# Side-chain changes in a minibinder for a Lysinibacillus protein

The target is a basic helix-loop-helix domain-containing protein from Lysinibacillus.

Target sequence: MGQLKLSDIQKQVAELDNKKKFYLDKENDHFIYYYPKFAEDKINEIFEELISTGEYCKENKLDKLSTYDKAMEYLQFLIIKHFTSLKDELENETFDTHYKTMKALEKKGLHRVFLDHMFDSAEVIKVLERKNGVEKLGELVMIELEKDERNKNRQLHVLGK

Starting binder sequence: MSEEEKDIEKLKKILDKIIEKIKPKTWREINLAALLKFAKKFFFPEKYAKKFLEKGLITKEDYEELLELSRKHGDKLPEEFKEALDKLLS

Co-folded model of the target and the binder:
């Protein structure tokens, strides 16, 4: 592909709006719509929602998203929400409904099916490689870890500077 | 640069090589790579050096250096990272 042209941009944007069916049970016509290509603005929305949800949990003293595992579990769910037809169903729902939906997907093993088989791993990797995405995830978790590290480093400087 | 700071830079170099070798395709592998990016400012307990070697993620030379760093500095990895790492390397 040579010099970038307006038509190239328009085609690439149109591809980002393309949805495909993923069949859970083809005989019973049981499927979900998903985006095969992950648009950058939707990736931005995922991290904005992750951060605001983590802040909501801290403000309400909910023990959710407070650890690396819990934050990654919810990030995994937000990828599924934003890149499938679940977004429309969850758009105006509460955090409680979101969390229950996440847990239901996990009970059925659908989170693995979607993340490991339905989605292109290159697109999922783009979420984790998004500029400042890992740092934003760290703001939820690493502020507490950095406080703990400073306390432990006090003990360590007995052995050096 | 202190000896500890020099040793952290050695650890970071080894972990960067591990991250590069993961070549992730599944969420489990993607999550592992992300976790190691967060964790590379902490010295690891000894057990993880062997796990990385068993999974083909480091060379024997880097395994021995990582093991030496673990023995010298001890376990500085926060418990939450150990719980996640145990699951992801199982």
């Amino acid at each position: 592909m040579g010099q970038l042209k307006l038509s190239d941009i328009q085609k690439q944007v149109a591809e980002l709006d393309n949805k495909k069916k993923f069949y859970l049970d083809k005989e019973n016509d049981h499927f979900i719509y998903y985006y095969p290509k992950f648009a950058e603005d939707k990736i931005n929305e995922i991290f904005e929602e992750l951060i605001s949800t983590g802040e909501y949990c801290k403000e309400n003293k909910l023990d959710k998203l407070s650890t690396y595992d819990k934050a990654m579990e919810y990030l995994q769910f937000l990828i599924i929400k934003h890149f499938t037809s679940l977004k429309d169903e969850l758009e105006n729902e509460t955090f409680d409904t979101h969390y229950k939906t996440m847990k239901a997907l996990e009970k059925k093993g659908l989170h693995r099916v979607f993340l490991d088989h339905m989605f292109d791993s290159a697109e999922v990797i783009k979420v984790l490689e998004r500029k400042n995405g890992v740092e934003k995830l760290g703001e939820l978790v690493m502020i507490e870890l950095e406080k703990d590290e400073r306390n432990k480093n006090r003990q360590l400087h007995v052995l050096g500077k | 640069m202190s000896e500890e700071e020099k040793d952290i830079e050695k650890l970071k170099k080894i972990l960067d090589k591990i991250i590069e070798k993961i070549k992730p395709k599944t969420w489990r592998e993607i999550n592992l790579a992300a976790l190691l990016k967060f964790a590379k400012k902490f010295f690891f307990p000894e057990k993880y050096a062997k796990k990385f070697l068993e999974k083909g993620l480091i060379t024997k030379e880097d395994y021995e250096e990582l093991l030496e760093l673990s023995r010298k500095h001890g376990d500085k990895l926060p418990e939450e990272f150990k719980e996640a790492l145990d699951k992801l390397l199982s």

None of these binders has been made or assayed, so all structures and effects on binding are predictions.

1. Changing F to W at binder position 81 is predicted to be tolerated, with no clear gain or loss. In helix 5 of the binder, F81 rests against target Y68 and M142. The larger tryptophan keeps the contact with Y68 but loses M142, so its extra ring surface appears to add nothing useful. The starting design remains the baseline, the design on which the next variant is built and against which it is judged.

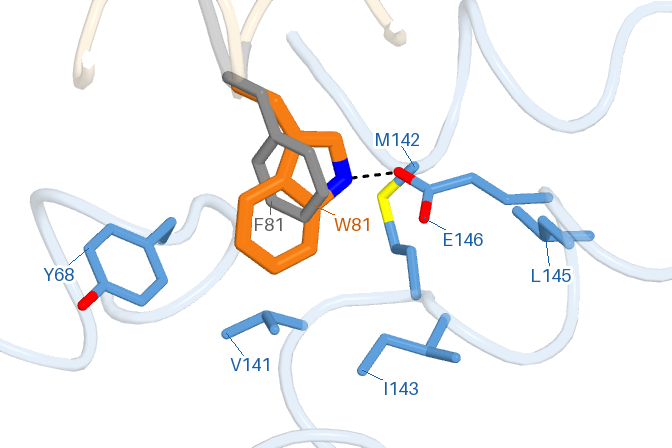
F to W at binder position 81, with the old side chain in gray, the new one in orange, and target residues including Y68 and M142 in blue. Throughout, dashed lines are the polar contacts of just the one model drawn; a bond that most other predictions lack is treated as absent in the text.

2. Changing F to I at position 38 is expected to enhance affinity. This residue in binder helix 2 meets target Y68, V134, L137 and G138 both before and after the change. The new contacts arise elsewhere, as binder F42 reaches target M142 and binder F81 reaches target V141. A compact, branched hydrocarbon may satisfy this largely nonpolar patch while letting its neighbors settle closer than the phenyl ring allows. I38 is carried forward in the new baseline.

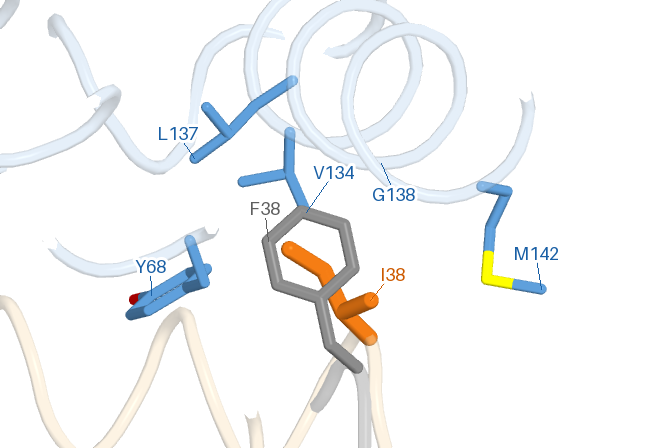
F to I at binder position 38, with target Y68, V134, L137, G138 and M142.

3. The variant with A to I at position 33 is superior to the baseline by the score. Alanine at this site in helix 2 makes no consistent contact with the target, whereas isoleucine reaches target I125 and L128. The backbone of binder P24 also gains a hydrogen bond to target S121, and binder P78 trades target L145 for M142. Binder W27 and I38 lose touch with target L128 and L137, respectively. Covering the aliphatic side chains opposite position 33 plausibly outweighs these losses, and I33 joins the baseline.

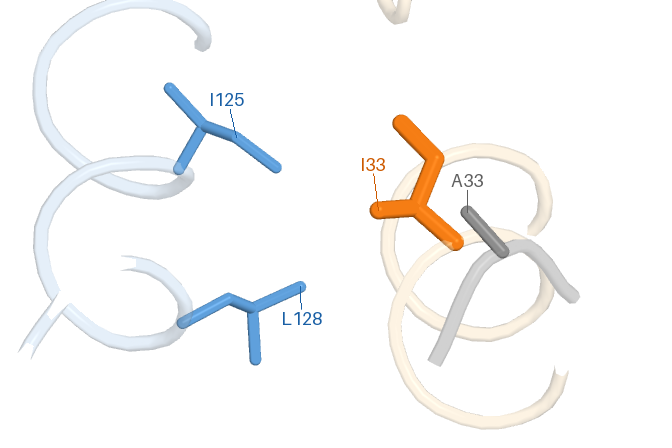
A to I at binder position 33, with target I125 and L128.

4. A change of W to P at position 27 is predicted to be severely damaging. In the baseline, W27 of helix 2 lies among target M72, L75, Q76, I79, L115 and V124. Its side chain forms a hydrogen bond with target Q76, and its backbone forms another with target D116. The proline variant cannot be placed reliably on the target. A likely reason is that proline has neither the broad surface of the indole ring nor an NH group to donate a hydrogen bond. The baseline keeps W27.

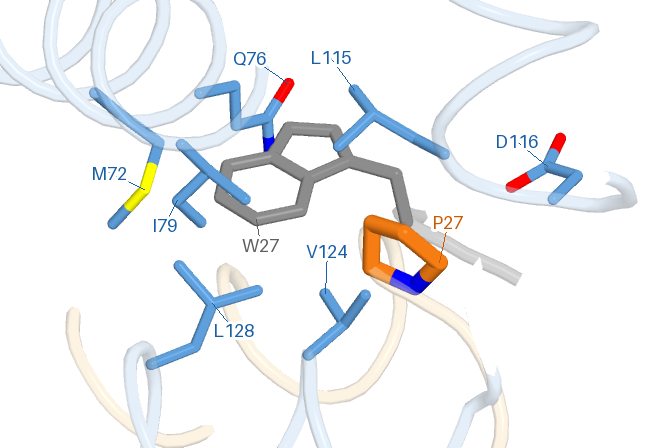
W to P at binder position 27, with target residues including M72, Q76, L115 and D116.

5. Changing W to L at position 27 is expected to reduce affinity greatly. Again no dependable model of the complex emerges, so there are no new contacts to compare. Leucine is hydrophobic and fits readily in a helix, which suggests that proline's unusual backbone is not the whole explanation for the previous result. The site seems to need the size, flat shape or hydrogen bonding of tryptophan. The baseline is unchanged.

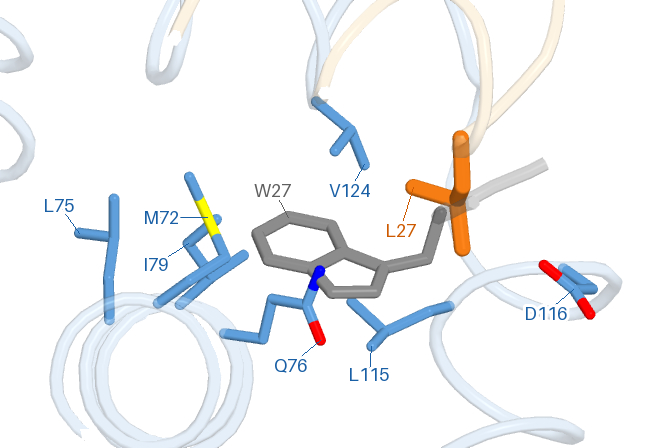
W to L at binder position 27, with target residues including M72, L75, Q76 and I79.

6. With L to E at position 35, the variant is far inferior by the score. L35, in helix 2, lays its side chain against target Y68 and forms a hydrogen bond to that tyrosine through its own backbone. With glutamate, the binder's position on the target becomes uncertain. Putting a carboxylate where a hydrocarbon covers an aromatic ring probably carries a high cost in lost hydration. L35 stays.

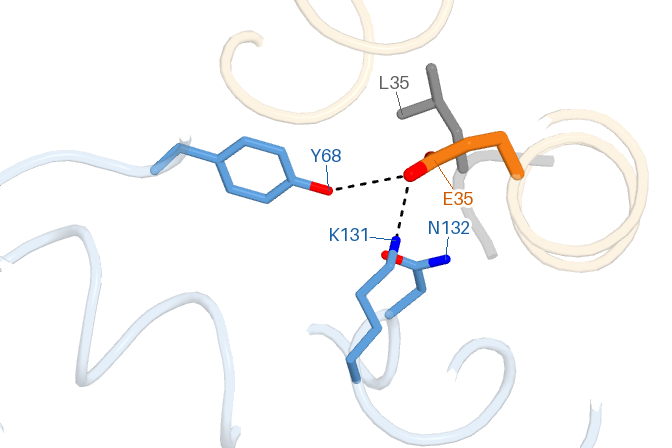
L to E at binder position 35, with target Y68, K131 and N132.

7. Changing E to V at position 80 is predicted to be tolerated but brings no advantage. E80, in helix 5, lies against target T67 and L145. The shorter valine only grazes target Y68 and V141, while binder I38 regains target L137. The negative charge thus appears dispensable, but a small nonpolar replacement finds little to hold. The baseline retains E80.

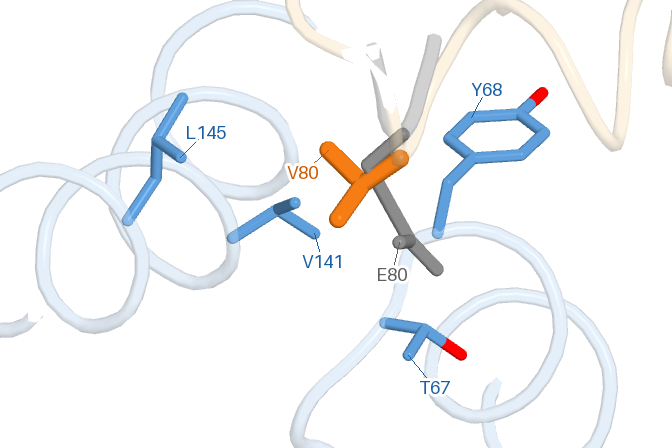
E to V at binder position 80, with target T67, Y68, V141 and L145.

8. The change of I to T at position 38 is expected to reduce affinity sharply. The binder shifts on the target, and threonine lies against the polar target residues E129 and N132, away from Y68, V134 and G138. Binder W27 picks up target R112 and L128 but loses its hydrogen bond to Q76, and binder T26 parts from target D116. Threonine is branched like isoleucine but is smaller and bears a hydroxyl, so it may be too polar to hold helix 2 on the hydrophobic patch. I38 is kept.

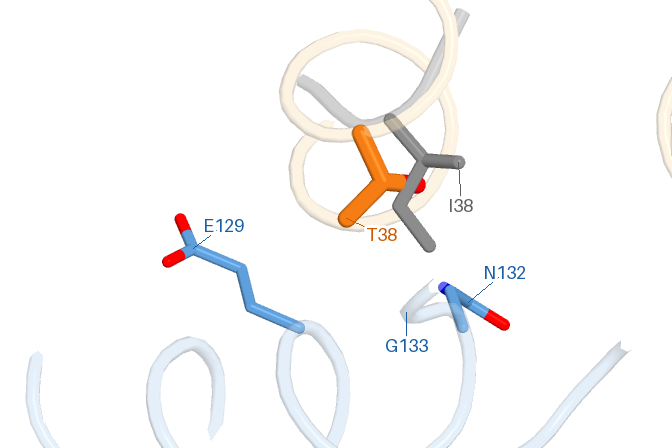
I to T at binder position 38, with the old binder laid onto the new pose and target E129, N132 and G133 drawn.

9. Changing I to Y at position 38 is predicted to be strongly damaging. Tyrosine touches target G138 and M142 and forms a hydrogen bond to the backbone of G138, but it gives up Y68 and V134. Along the same helix, binder I33 loses target I125 and L128, and binder A34 also loses L128, although binder W27 gains it. The long, polar-tipped ring may disturb the seating of the helix by more than a new hydrogen bond can repay. The baseline keeps isoleucine.

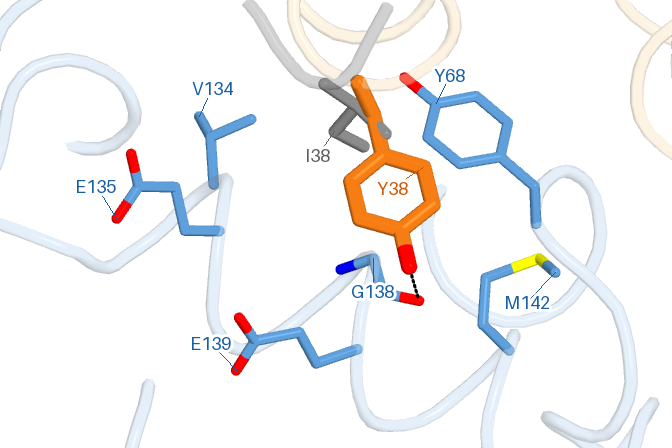
I to Y at binder position 38, with target residues including Y68, V134, G138 and M142.

10. The variant with A to L at position 84 is much inferior by the score. A84, in helix 5, sits against target Y68. Leucine touches both Y68 and the adjacent D69, but the binder moves. Binder I38 loses target G138, binder F42 and P78 lose target M142, and P78 meets target D148 instead. The space beside Y68 seems to suit a methyl group, with a larger side chain fitting only at the expense of contacts elsewhere. A84 is retained.

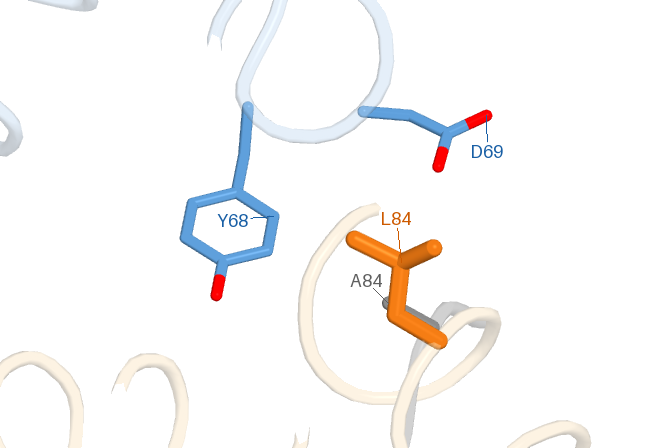
A to L at binder position 84, with the old binder laid onto the new pose and target Y68 and D69 drawn.

11. Changing A to V at position 34 is expected to reduce affinity. A34, in helix 2, contacts target L128, and valine extends this to Y68 and M72. Binder I38 also gains target L137, and binder P78 and F81 gain target L145. Against these gains, binder I33 loses target I125 and L128, and the backbone of binder P24 loses its hydrogen bond to target S121. Disturbing the neighboring I33 may cost more than the added contacts return. The baseline keeps A34.

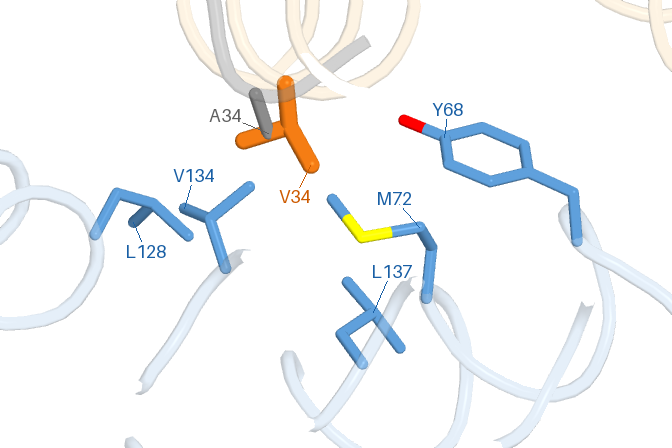
A to V at binder position 34, with target Y68, M72, L128, V134 and L137.

12. A change of E to Q at position 80 is predicted to be advantageous. Glutamine preserves the contacts with target T67 and L145 and adds a hydrogen bond to the backbone of target Y68. Binder I38 regains target L137, and binder P78 moves from target M142 to L145. Valine also removes the charge in variant 7, without benefit, so the gain here probably depends on keeping glutamate's length while presenting a neutral amide. Q80 enters the baseline alongside I33 and I38.

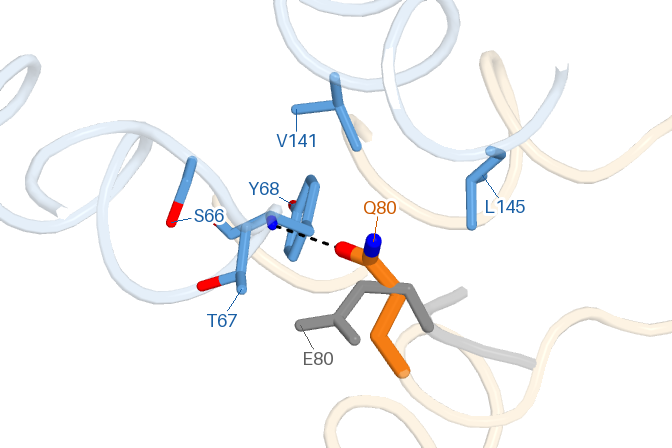
E to Q at binder position 80, with target S66, T67, Y68, V141 and L145.

13. With F to Y at position 81, the variant is about level with the baseline by the score. Either ring rests on target Y68, V141 and M142, and the added hydroxyl finds no hydrogen-bonding partner on the target. Taken with the tryptophan of variant 1, this suggests that the position accepts different aromatic rings with little preference. F81 remains.

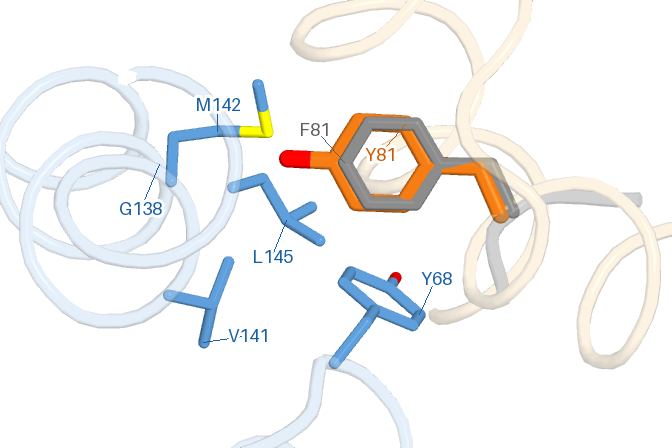
F to Y at binder position 81, with target Y68, G138, V141, M142 and L145.

14. Changing W to R at position 27 is predicted to be highly damaging. No trustworthy arrangement of the two proteins is found. Arginine is large and can donate hydrogen bonds, but it is flexible and charged, and is probably a poor match for target M72, L75, I79, L115 and V124, which surround the indole in the baseline. W27 is kept.

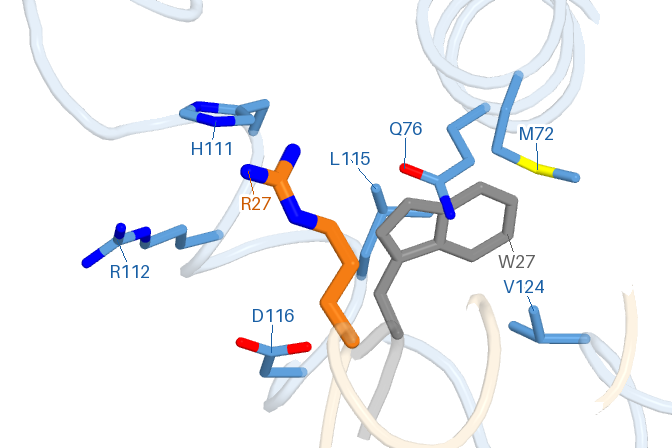
W to R at binder position 27, with target residues including M72, Q76, R112, L115 and D116.

15. The change of W to L at position 27, now made on the baseline containing Q80, is again expected to reduce affinity greatly. This time the complex can be modelled. Leucine keeps the backbone hydrogen bond to target D116 and the contact with L115, but no longer reaches M72, L75, Q76, I79 or V124. Binder N31 switches its hydrogen bond from target Y68 to Q76 and leaves M72, while binder T26 loses target D116. Leucine appears to underfill the site and unsettle its neighbors, and the baseline stands.

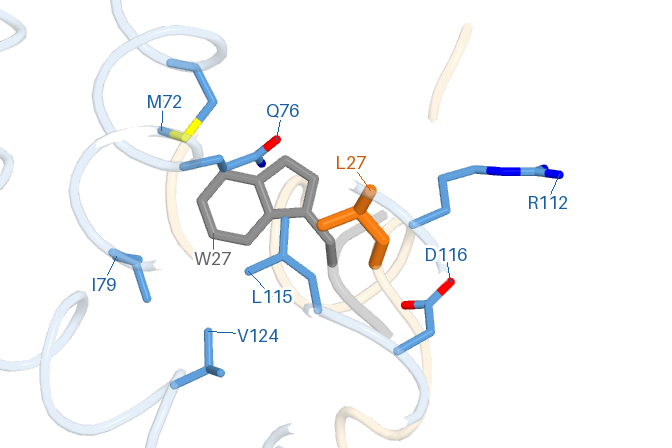
W to L at binder position 27, with target residues including Q76, I79, L115, D116 and V124.

16. Changing A to I at position 34 is predicted to be tolerated, with no net gain. Alanine in this baseline touches target M72 and L128, and isoleucine adds Y68 and V134. As with valine, the hydrogen bond from binder P24 to target S121 is lost, but here binder I33 keeps its hold. That may account for the milder result, although the baselines differ and the contacts do not explain why the larger residue disturbs less. A34 is retained.

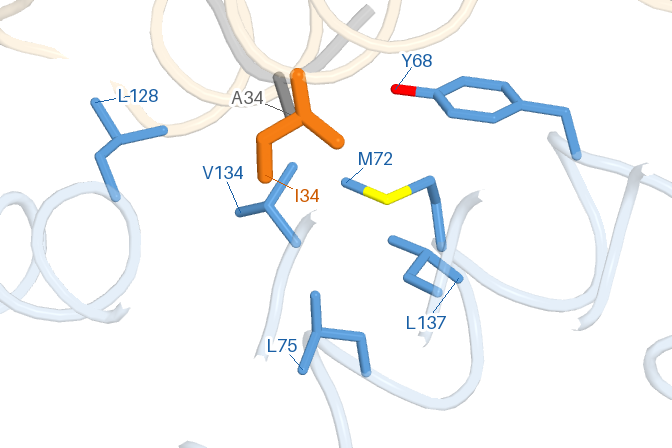
A to I at binder position 34, with target residues including Y68, M72, L128 and V134.

The best design overall is variant 12, which combines A to I at position 33, F to I at position 38 and E to Q at position 80. It is far superior to the starting design by the score, and its interface is predicted with confidence.

Final binder sequence: MSEEEKDIEKLKKILDKIIEKIKPKTWREINLIALLKIAKKFFFPEKYAKKFLEKGLITKEDYEELLELSRKHGDKLPEQFKEALDKLLS

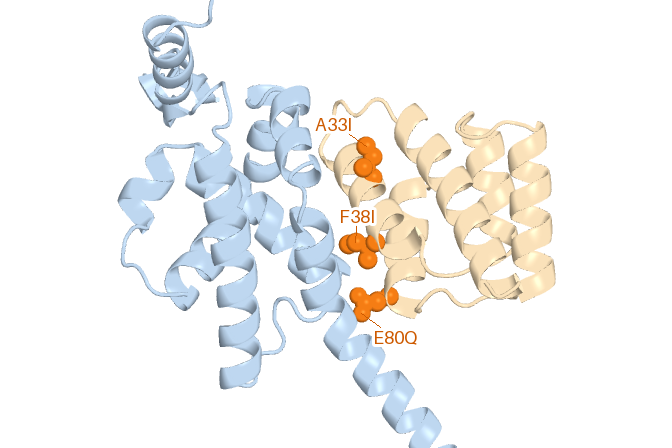
The whole final complex, with the target in pale blue, the binder in pale orange and the side chains that differ from the start as orange spheres.

Against this target, the predictions favor a binder whose helix 2 covers a mostly hydrophobic helical surface, with helices 2 and 5 both closing around target Y68. Binder position 27 calls for tryptophan, which fills the site between target M72, L115 and V124 and forms a hydrogen bond with Q76. Position 38 does best with the compact, nonpolar isoleucine against target V134, L137 and G138. Position 33 benefits from a hydrophobic side chain long enough to reach target L128, and position 35 favors leucine over glutamate beside target Y68.

In helix 5, the predictions favor glutamine at position 80, where it can bond to the target backbone, and the small alanine at position 84. Position 81 accepts each aromatic residue tried. Binder I30 and N31 also belong to the modelled interface, as does a salt bridge from binder K87 to target D69, but no variant tests their importance.

The changes to avoid, by these predictions, are replacing binder W27, placing a negative charge at position 35, putting threonine or tyrosine at position 38, and crowding position 84. Enlarging A34 is at best neutral among the residues tried. An added contact or hydrogen bond does not by itself improve predicted binding, and has to be weighed against what the rest of the interface gives up.